# An antibody Fv against a cytochrome b5 heme-binding domain protein

The starting design was an antibody Fv that sat on its target, a eukaryotic cytochrome b5 heme-binding domain-containing protein, using all three heavy chain (HC) CDRs and two light chain (LC) CDRs. All structures and binding effects here were computed, not measured.

Target: MEFTPAQLIQYNGTDPSKPIYVAIKGRVFDVTTGKSFYGPGGAYAMFAGKDASRALAKMSKNDDDVTPSLDGLTEKEMGVLSDWEKKFEAKYPVVGRVV

Starting design: VH: EVQLVESGGGLVQPGGSLRLSCVASGFDFRYSIMNWVRQAPGKGLEWLSYIHHNSRYTYYADSVKGRFTISRDNAKNSMYLQMNSLRAEDTAVYYCVRNILVEILGVPDPVLGSWGQGTLVTVSS VL: DIVMTQSPLSLPVTPGEPASISCRSSQSLYLLRLNELDWYLQKPGQSPQLLIYLASNRASGVPDRFSGSGSGTDFTLKISRVEAEDVGVYYCMQNYKLPTFGQGTRLEIK

Predicted complex (target, then binder):
């Protein structure tokens, strides 16, 4: 399934009838079982409905870092992002891609 | 208080079928990852299957893939294990297990946290 | 599959003495600066219970005489002073991929 950024934001947990999605390197993960973290009021709610690649690479919860941009990331930060991908792949279903 | 109550165990012949149930309370079942884990008499633990918030996302150990089907009914706070083509090796206590969510060093992680009392399945001629 | 190997498989201990249980994985469990290794205790006649998660973190209600350590492929559970209530079978489990358990270590009072 393919999502535009505008479509993806609809899955940010604000509509309880919809699942919660987070994108990492363009892959969209269903994180609904992580609602306590990614849903409204959760510690990682800023990631819901967005591509969180840069924020995860930097271990950042700053809203300005919640973007798909990998520009200027160090080798260590790219390694951290790769590890987040492995963790999400092991714990959450992939439901599509951002286009 | 979290409670997980398994039922449906019993004696069944090889090649037979059995359906286990787990009724949950004390947490929001709709958003929890649920698991089945078994333990043969006098033996260790074996993880069998888990299911995400809906029945579409299911995962199985190789030992039961194709024979067992995990499912859930969120309206009834219930999880099920349909066991087909049963073998003597499937004789075990079957546990319903709920994941809990933890966070260490800014990394959230699901962990097998809450276990039911188990239900015994005996496969014998 | 990731194979988890425990030693010893049987561990008789004098009350008040320390105990140590080893767990080895067939591949590294290290991810995001954490190790995807959990420990469970099954007391006689009871369901398993979570004891240690992510190699070194005690679950709620677990006494501080229990500690976990290790990284990568080698992990250790220690009990600083064994009490009678600690009798049971201890399991390590990897959660790096689909879960697999070690064979268990039976701790008994001698």
């Amino acid at each position: 399934m393919e999502f535009t950024p505008a479509q993806l934001i609809q899955y940010n947990g604000t509509d309880p009838s919809k699942p919660i999605y987070v994108a990492i390197k363009g892959r969209v993960f269903d994180v609904t079982t992580g609602k306590s973290f990614y849903g409204p009021g959760g510690a990682y709610a800023m990631f819901a409905g967005k591509d969180a690649s840069r924020a995860l690479a930097k271990m950042s919860k700053n809203d300005d870092d919640v973007t798909p941009s990998l520009d200027g990331l160090t080798e260590k930060e790219m390694g951290v992002l790769s590890d987040w991908e492995k963790k999400f792949e092991a714990k959450y279903p992939v439901v599509g891609r951002v286009v | 208080e979290v409670q997980l109550v398994e039922s449906g165990g019993g004696l069944v012949q090889p090649g037979g079928s059995l359906r286990l149930s787990c009724v949950a309370s004390g947490f929001d079942f709709r958003y929890s990852i649920m698991n089945w884990v078994r333990q043969a008499p006098g033996k260790g633990l074996e993880w069998l299957s888990y299911i995400h918030h809906n029945s579409r996302y299911t995962y199985y150990a190789d030992s039961v893939k194709g024979r067992f089907t995990i499912s859930r009914d969120n309206a009834k706070n219930s999880m099920y294990l349909q066991m087909n083509s049963l073998r003597a090796e499937d004789t075990a206590v079957y546990y319903c297990v709920r994941n809990i969510l933890v966070e260490i060093l800014g990394v959230p992680d699901p962990v097998l946290g809450s276990w039911g009392q188990g239900t015994l399945v005996t496969v014998s001629s | 599959d990731i194979v988890m190997t425990q030693s010893p498989l049987s561990l008789p201990v004098t009350p008040g003495e320390p105990a140590s249980i080893s767990c080895r994985s067939s591949q590294s469990l290290y991810l995001l600066r954490l190790n995807e290794l959990d420990w469970y205790l099954q007391k006689p006649g009871q369901s398993p219970q979570l004891l240690i998660y992510l190699a070194s973190n005690r679950a709620s209600g677990v006494p501080d005489r229990f500690s976990g350590s290790g990284s990568g492929t080698d992990f250790t559970l220690k009990i600083s002073r064994v009490e009678a209530e600690d009798v049971g079978v201890y399991y390590c489990m990897q959660n790096y991929k689909l879960p697999t358990f070690g064979q268990g270590t039976r701790l008994e009072i001698k």

Numbering is sequential along each chain; binder residues carry HC or LC, and unprefixed residues are the target's. CDR-H3 lay across Phe37, Tyr44 and Trp84, while CDR-H1 and CDR-H2 covered the area around Thr33 and Pro93. The LC met the helix bearing Lys87 and Lys91. Each step modified the template, meaning the best design so far.

## Around the Trp84 helix and Pro93 loop

Step 1 changed LC leucine 32 to tyrosine in CDR-L1, where the leucine rested against Asp83, Trp84 and Lys87. Under this replacement, predicted affinity fell sharply. No reliable bound structure emerged, so it is only an inference that the ring fitted this spot poorly.

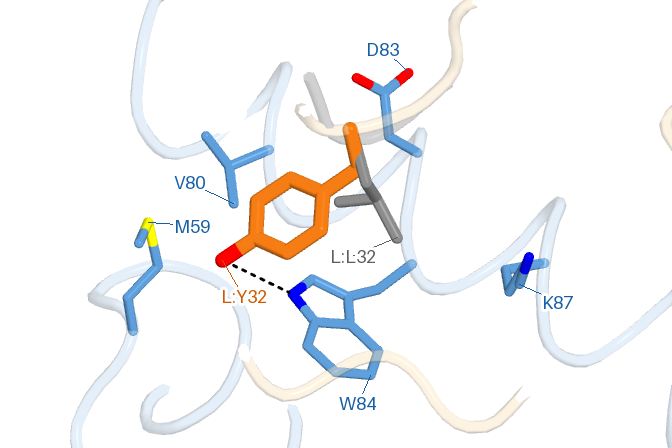
LC leucine 32 (gray) to tyrosine (orange), with target residues including Asp83, Trp84 and Lys87 in blue. The close-ups each come from a single predicted structure, whose polar contacts are dashed; some don't hold up in repeat predictions, and the text doesn't count them.

Step 2 changed HC histidine 52 to isoleucine in CDR-H2. The histidine touched Pro93 and hydrogen-bonded to the Lys91 backbone. Carrying isoleucine, the design was expected to bind far more weakly. Its placement was too uncertain to explain why, though isoleucine offers neither a flat ring nor a side-chain hydrogen bond.

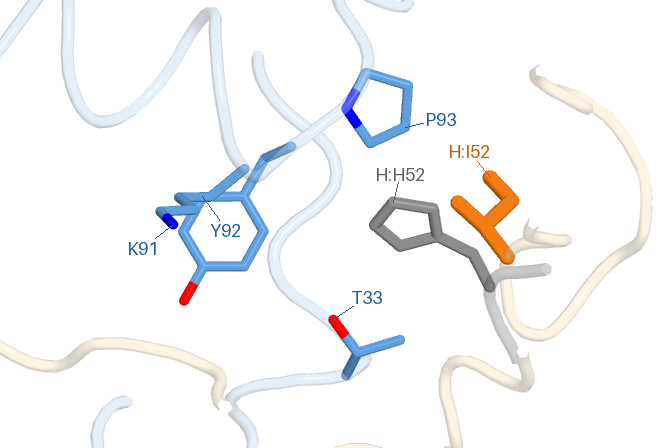
HC histidine 52 to isoleucine, near Lys91, Tyr92 and Pro93.

Step 3 changed HC leucine 105 to tyrosine, at a CDR-H3 position with no consistent target contact. Honestly, the prediction looked like a wash, and leucine stayed. Tyrosine found no lasting partner either, probably explaining the indifference.

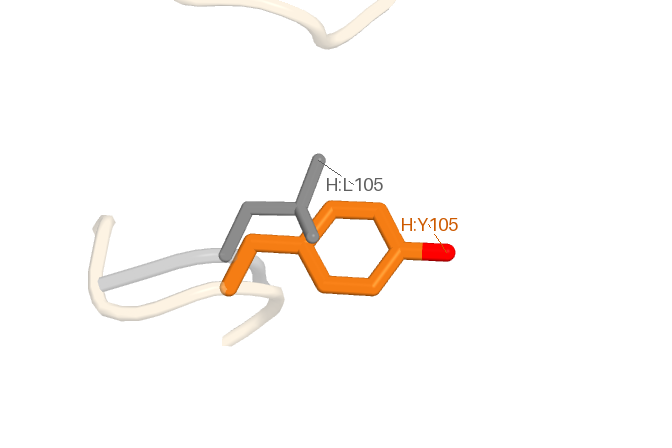
HC leucine 105 to tyrosine, with no target residue close enough to show.

Step 4 changed HC proline 110 to phenylalanine in CDR-H3, where proline touched only Lys91. Modelled affinity rose greatly, and this became the template. The ring kept Lys91 and reached Thr33 and Tyr92 as well, likely burying surface that the compact proline could not cover.

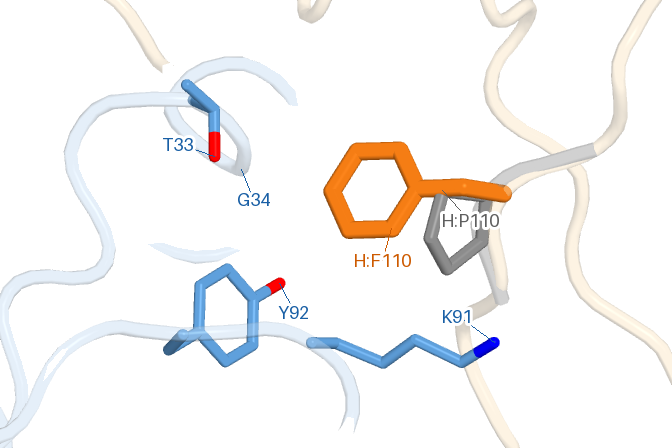
HC proline 110 to phenylalanine, among Thr33, Gly34, Lys91 and Tyr92.

## The Asp30 strand and the Trp84 patch

Step 5 changed HC tyrosine 57 to serine, removing a CDR-H2 ring that lay over Asp30, Pro93 and Val95. Carrying serine, the design was predicted to bind more weakly and was dropped. Serine reached only Pro93, and hydrogen bonds from HC His52 to Lys91 and HC Glu103 to Tyr44 disappeared. The broad ring may have helped seat the whole Fv.

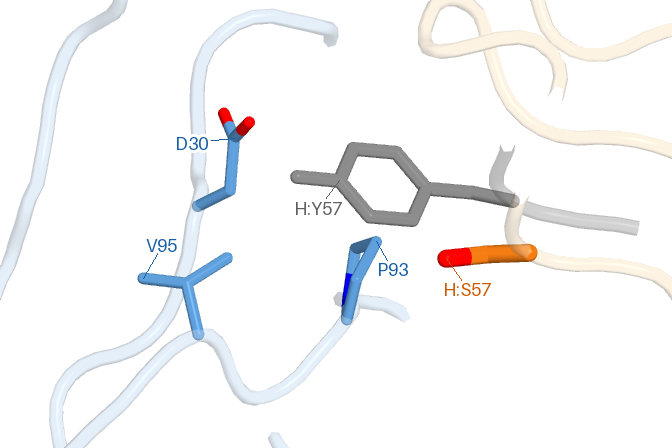
HC tyrosine 57 to serine, beside Asp30, Pro93 and Val95.

Step 6 combined HC histidine 53 to tyrosine with LC leucine 32 to phenylalanine. The histidine hydrogen-bonded to Asp30 and touched Thr32 and Thr33; the leucine still spanned Asp83, Trp84 and Lys87. Honestly, the modelled mutant looked like a big setback. HC Tyr53 preserved its contacts, but LC Phe32 lost Lys87, and CDR-H2 lost hydrogen bonds to the Ala90 and Lys91 backbones. Neither replacement was isolated, though a poorly fitting ring at LC 32 would agree with step 1.

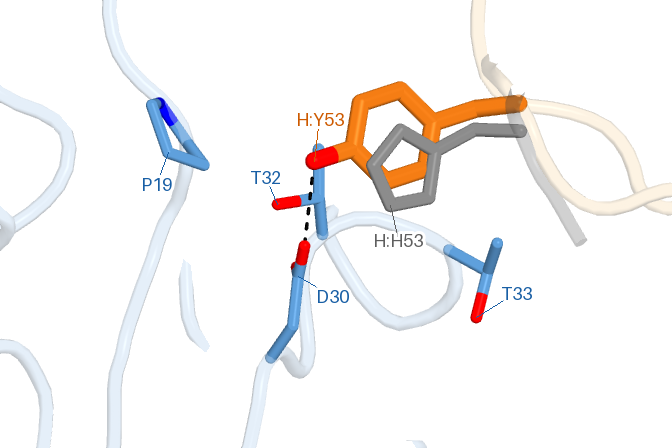
HC histidine 53 to tyrosine, near Asp30, Thr32 and Thr33.

Step 7 changed HC valine 107 to threonine, where CDR-H3 leaned on Trp84 and Lys87. Under this replacement, computed affinity went down, so valine stayed. Threonine kept Lys87 but lost Trp84. The two side chains are similar in shape, which suggests that the tryptophan preferred a methyl neighbor to a hydroxyl.

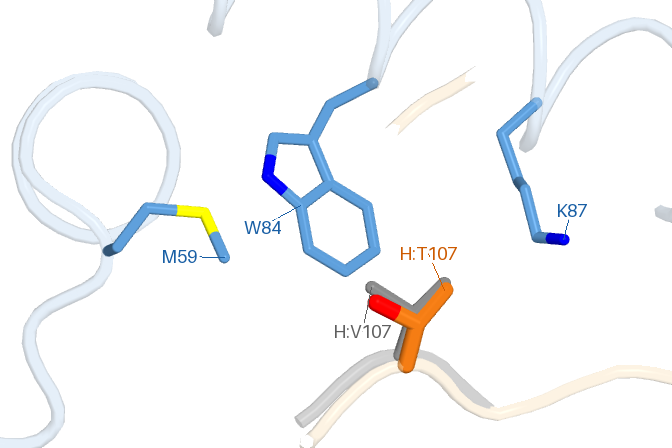
HC valine 107 to threonine, beside Met59, Trp84 and Lys87.

## The Lys35 and Phe37 edge

Step 8 paired HC leucine 101 to tyrosine with LC tyrosine 96 to isoleucine. The CDR-H3 leucine sat against Phe37, while the CDR-L3 tyrosine grazed Lys86 and Ala90. Carrying both, the design was predicted to bind much like the template, which was retained. HC Tyr101 kept Phe37 and added a hydrogen bond to the Thr33 backbone; LC Ile96 only brushed Ala90. Either the new bond was worth little or the effects cancelled.

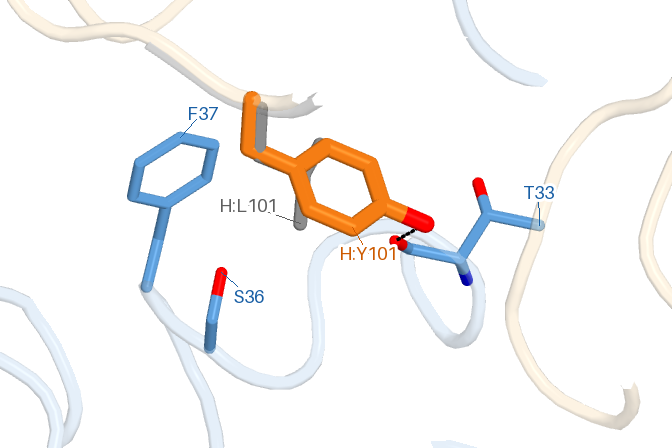
HC leucine 101 to tyrosine, near Thr33, Ser36 and Phe37.

Step 9 changed HC aspartate 28 to glutamate and HC leucine 101 to glutamate. The aspartate, in CDR-H1, had no regular partner, and the leucine touched Phe37. This mutant looked like an improvement in the predictions and became the template. HC Glu28 formed a salt bridge with Lys35 and HC Glu101 stayed against Phe37, although HC His52 lost its bond to Lys91. An extra methylene plausibly brought the CDR-H1 acid within reach, but this step could not assign the credit.

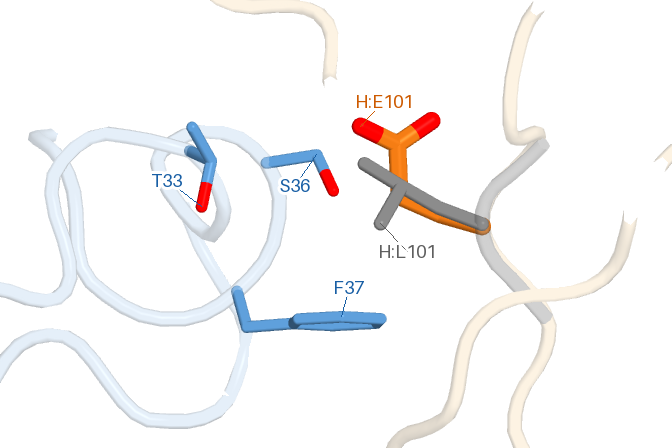
HC leucine 101 to glutamate, near Thr33, Ser36 and Phe37.

## The lysine pair and the CDR-H2 face

Step 10 combined HC tyrosine 50 to valine with HC aspartate 109 to tyrosine. The former residue skimmed Ala90, while the latter formed salt bridges with Lys87 and Lys91. Under these replacements, predicted affinity plunged. HC Val50 made no persistent contact, HC Tyr109 merely grazed Phe37 and Lys87, and LC Glu36 lost its bridge to Lys91. Poorer compensation of the lysines' charge is a likely cause, though CDR-H2 also lost packing against Pro93 and Asp30.

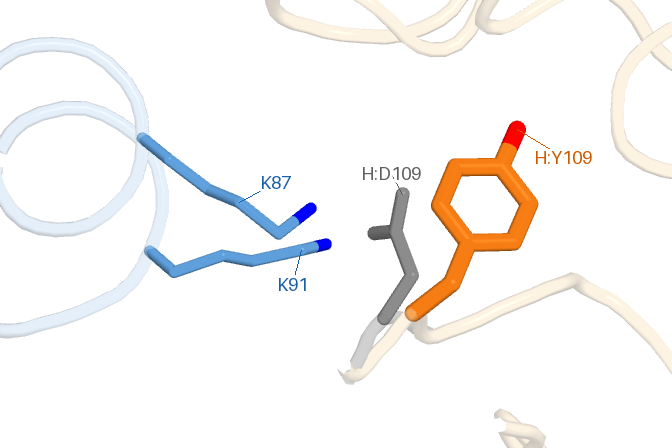
HC aspartate 109 to tyrosine, beside Lys87 and Lys91.

Step 11 paired HC tyrosine 57 to arginine with LC asparagine 95 to serine. The tyrosine lay on Pro93, and the asparagine's backbone hydrogen-bonded to Lys91. Carrying the pair, the design was expected to be a far weaker binder. Both contacts survived, and HC Arg57 even added a hydrogen bond to the Val94 backbone, so the contacts do not explain the drop.

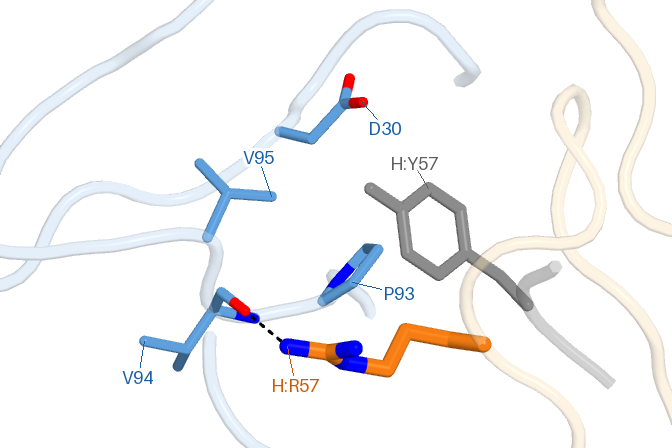
HC tyrosine 57 to arginine, near Asp30, Pro93, Val94 and Val95.

Step 12 changed HC histidine 53 to phenylalanine and HC phenylalanine 110 to glutamate. The histidine bonded to Asp30 and touched Thr32 and Thr33; the phenylalanine nestled against Thr33, Lys91 and Tyr92. Honestly, the prediction looked like a long stride backward. HC Phe53 retained only Thr32, and HC Glu110 made just glancing contacts, with no salt bridge to Lys91. Losing the hydrogen bond and the aromatic packing could each have hurt.

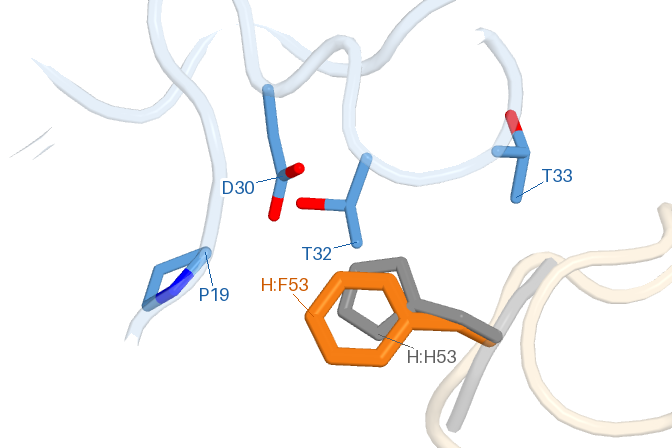
HC histidine 53 to phenylalanine, near Asp30, Thr32 and Thr33.

## From Thr33 across to Tyr44

Step 13, still on the template from step 9, changed HC glutamate 101 to glycine, removing a side chain that touched Phe37. Modelled affinity held steady, and glutamate stayed. Glycine hardly reached Phe37, and HC Phe110 lost contact with Lys91. The side chain at HC 101 apparently contributed little overall.

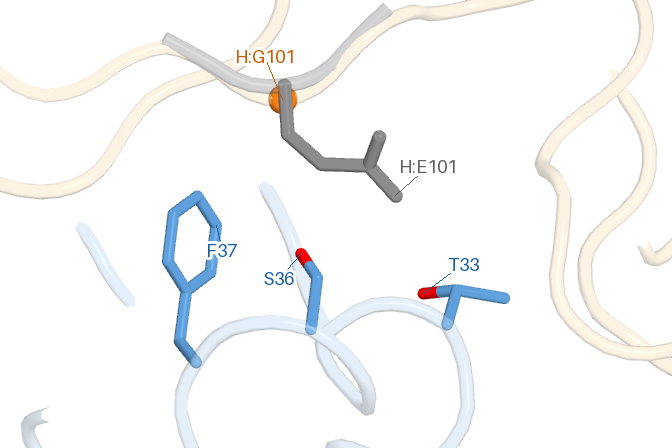
HC glutamate 101 to glycine, near Thr33, Ser36 and Phe37.

Step 14 changed HC glutamate 28 to aspartate and HC isoleucine 33 to valine, both in CDR-H1. The glutamate bridged to Lys35, and the isoleucine touched Thr33. Carrying these, the design was predicted to bind about as well as the template and was not adopted. Valine kept Thr33, but the salt bridge vanished. Either that bridge mattered little or valine offset its loss.

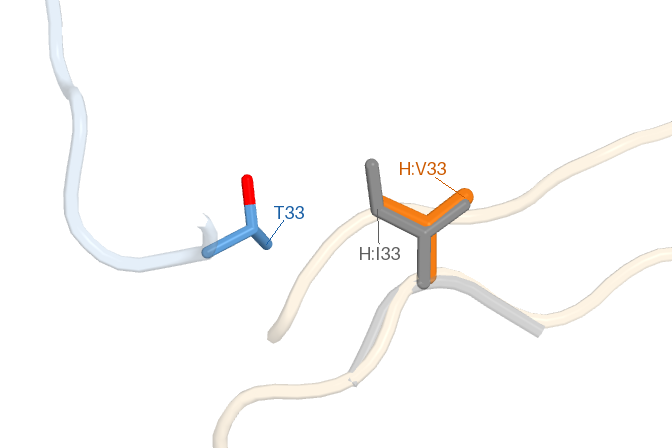
HC isoleucine 33 to valine, beside Thr33.

Step 15 paired HC isoleucine 33 to valine with HC serine 55 to aspartate. The isoleucine touched Thr33, while the CDR-H2 serine had no stable partner. Honestly, this mutant looked like an improvement in the predictions, and both replacements were kept. Valine again touched Thr33 and aspartate engaged nothing consistently, leaving the gain unexplained by contacts. Neither replacement was tested alone.

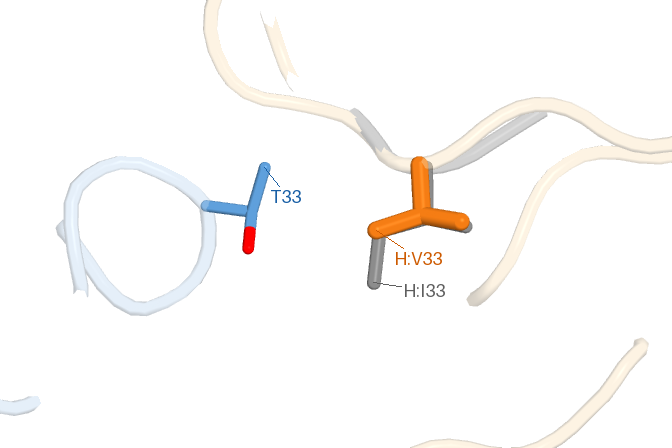
HC isoleucine 33 to valine, shown with Thr33.

Step 16 combined HC tyrosine 57 to valine with HC glycine 106 to tyrosine. The original tyrosine covered Pro93 and Val95, and the glycine's backbone hydrogen-bonded to Tyr44. Under these replacements, computed affinity dropped steeply. The Tyr44 bond persisted, but HC Val57 lost Val95, and HC Arg30 lost a hydrogen bond to the Pro16 backbone. Reduced packing may have hurt, as may restricting CDR-H3 by removing a glycine.

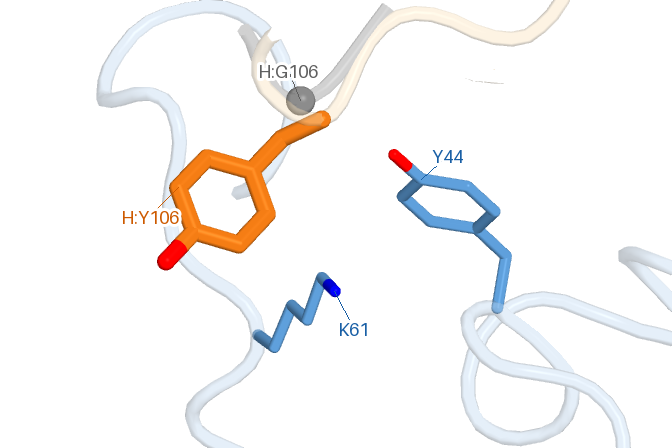
HC glycine 106 to tyrosine, near Tyr44 and Lys61.

## The whole interface

The best design came from step 15 and was predicted to bind far better than the start. It carried HC Glu28, HC Val33, HC Asp55, HC Glu101 and HC Phe110, with the LC unchanged.

Final design: VH: EVQLVESGGGLVQPGGSLRLSCVASGFEFRYSVMNWVRQAPGKGLEWLSYIHHNDRYTYYADSVKGRFTISRDNAKNSMYLQMNSLRAEDTAVYYCVRNIEVEILGVPDFVLGSWGQGTLVTVSS VL: DIVMTQSPLSLPVTPGEPASISCRSSQSLYLLRLNELDWYLQKPGQSPQLLIYLASNRASGVPDRFSGSGSGTDFTLKISRVEAEDVGVYYCMQNYKLPTFGQGTRLEIK

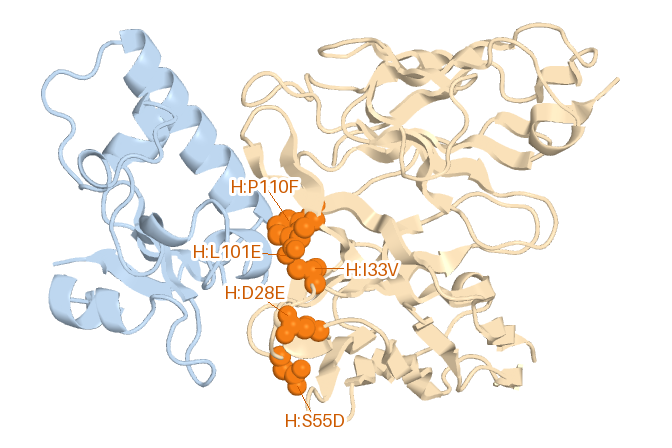
The final complex, with the target pale blue, the binder pale orange and side chains that differ from the start as orange spheres.

The predictions most clearly favored well-fitted packing: phenylalanine at HC 110 against Thr33, Phe37, Lys91 and Tyr92; tyrosine at HC 57 over Pro93 and Val95; and aliphatic side chains at HC 107 and LC 32 against Trp84. They also favored keeping histidine at HC 52. Evidence from paired replacements, which is less direct, supported histidine at HC 53 facing Asp30 and an acid at HC 109, which shared Lys87 and Lys91 with LC Glu36. Glutamate at HC 28 may help by reaching Lys35, while HC 101 and HC 105 tolerated the alternatives tried.

By these predictions, the things to avoid are aromatic rings at LC 32, a polar side chain at HC 107, removing the ring at HC 52, HC 57 or HC 110, and probably giving up the acid beside the lysine pair.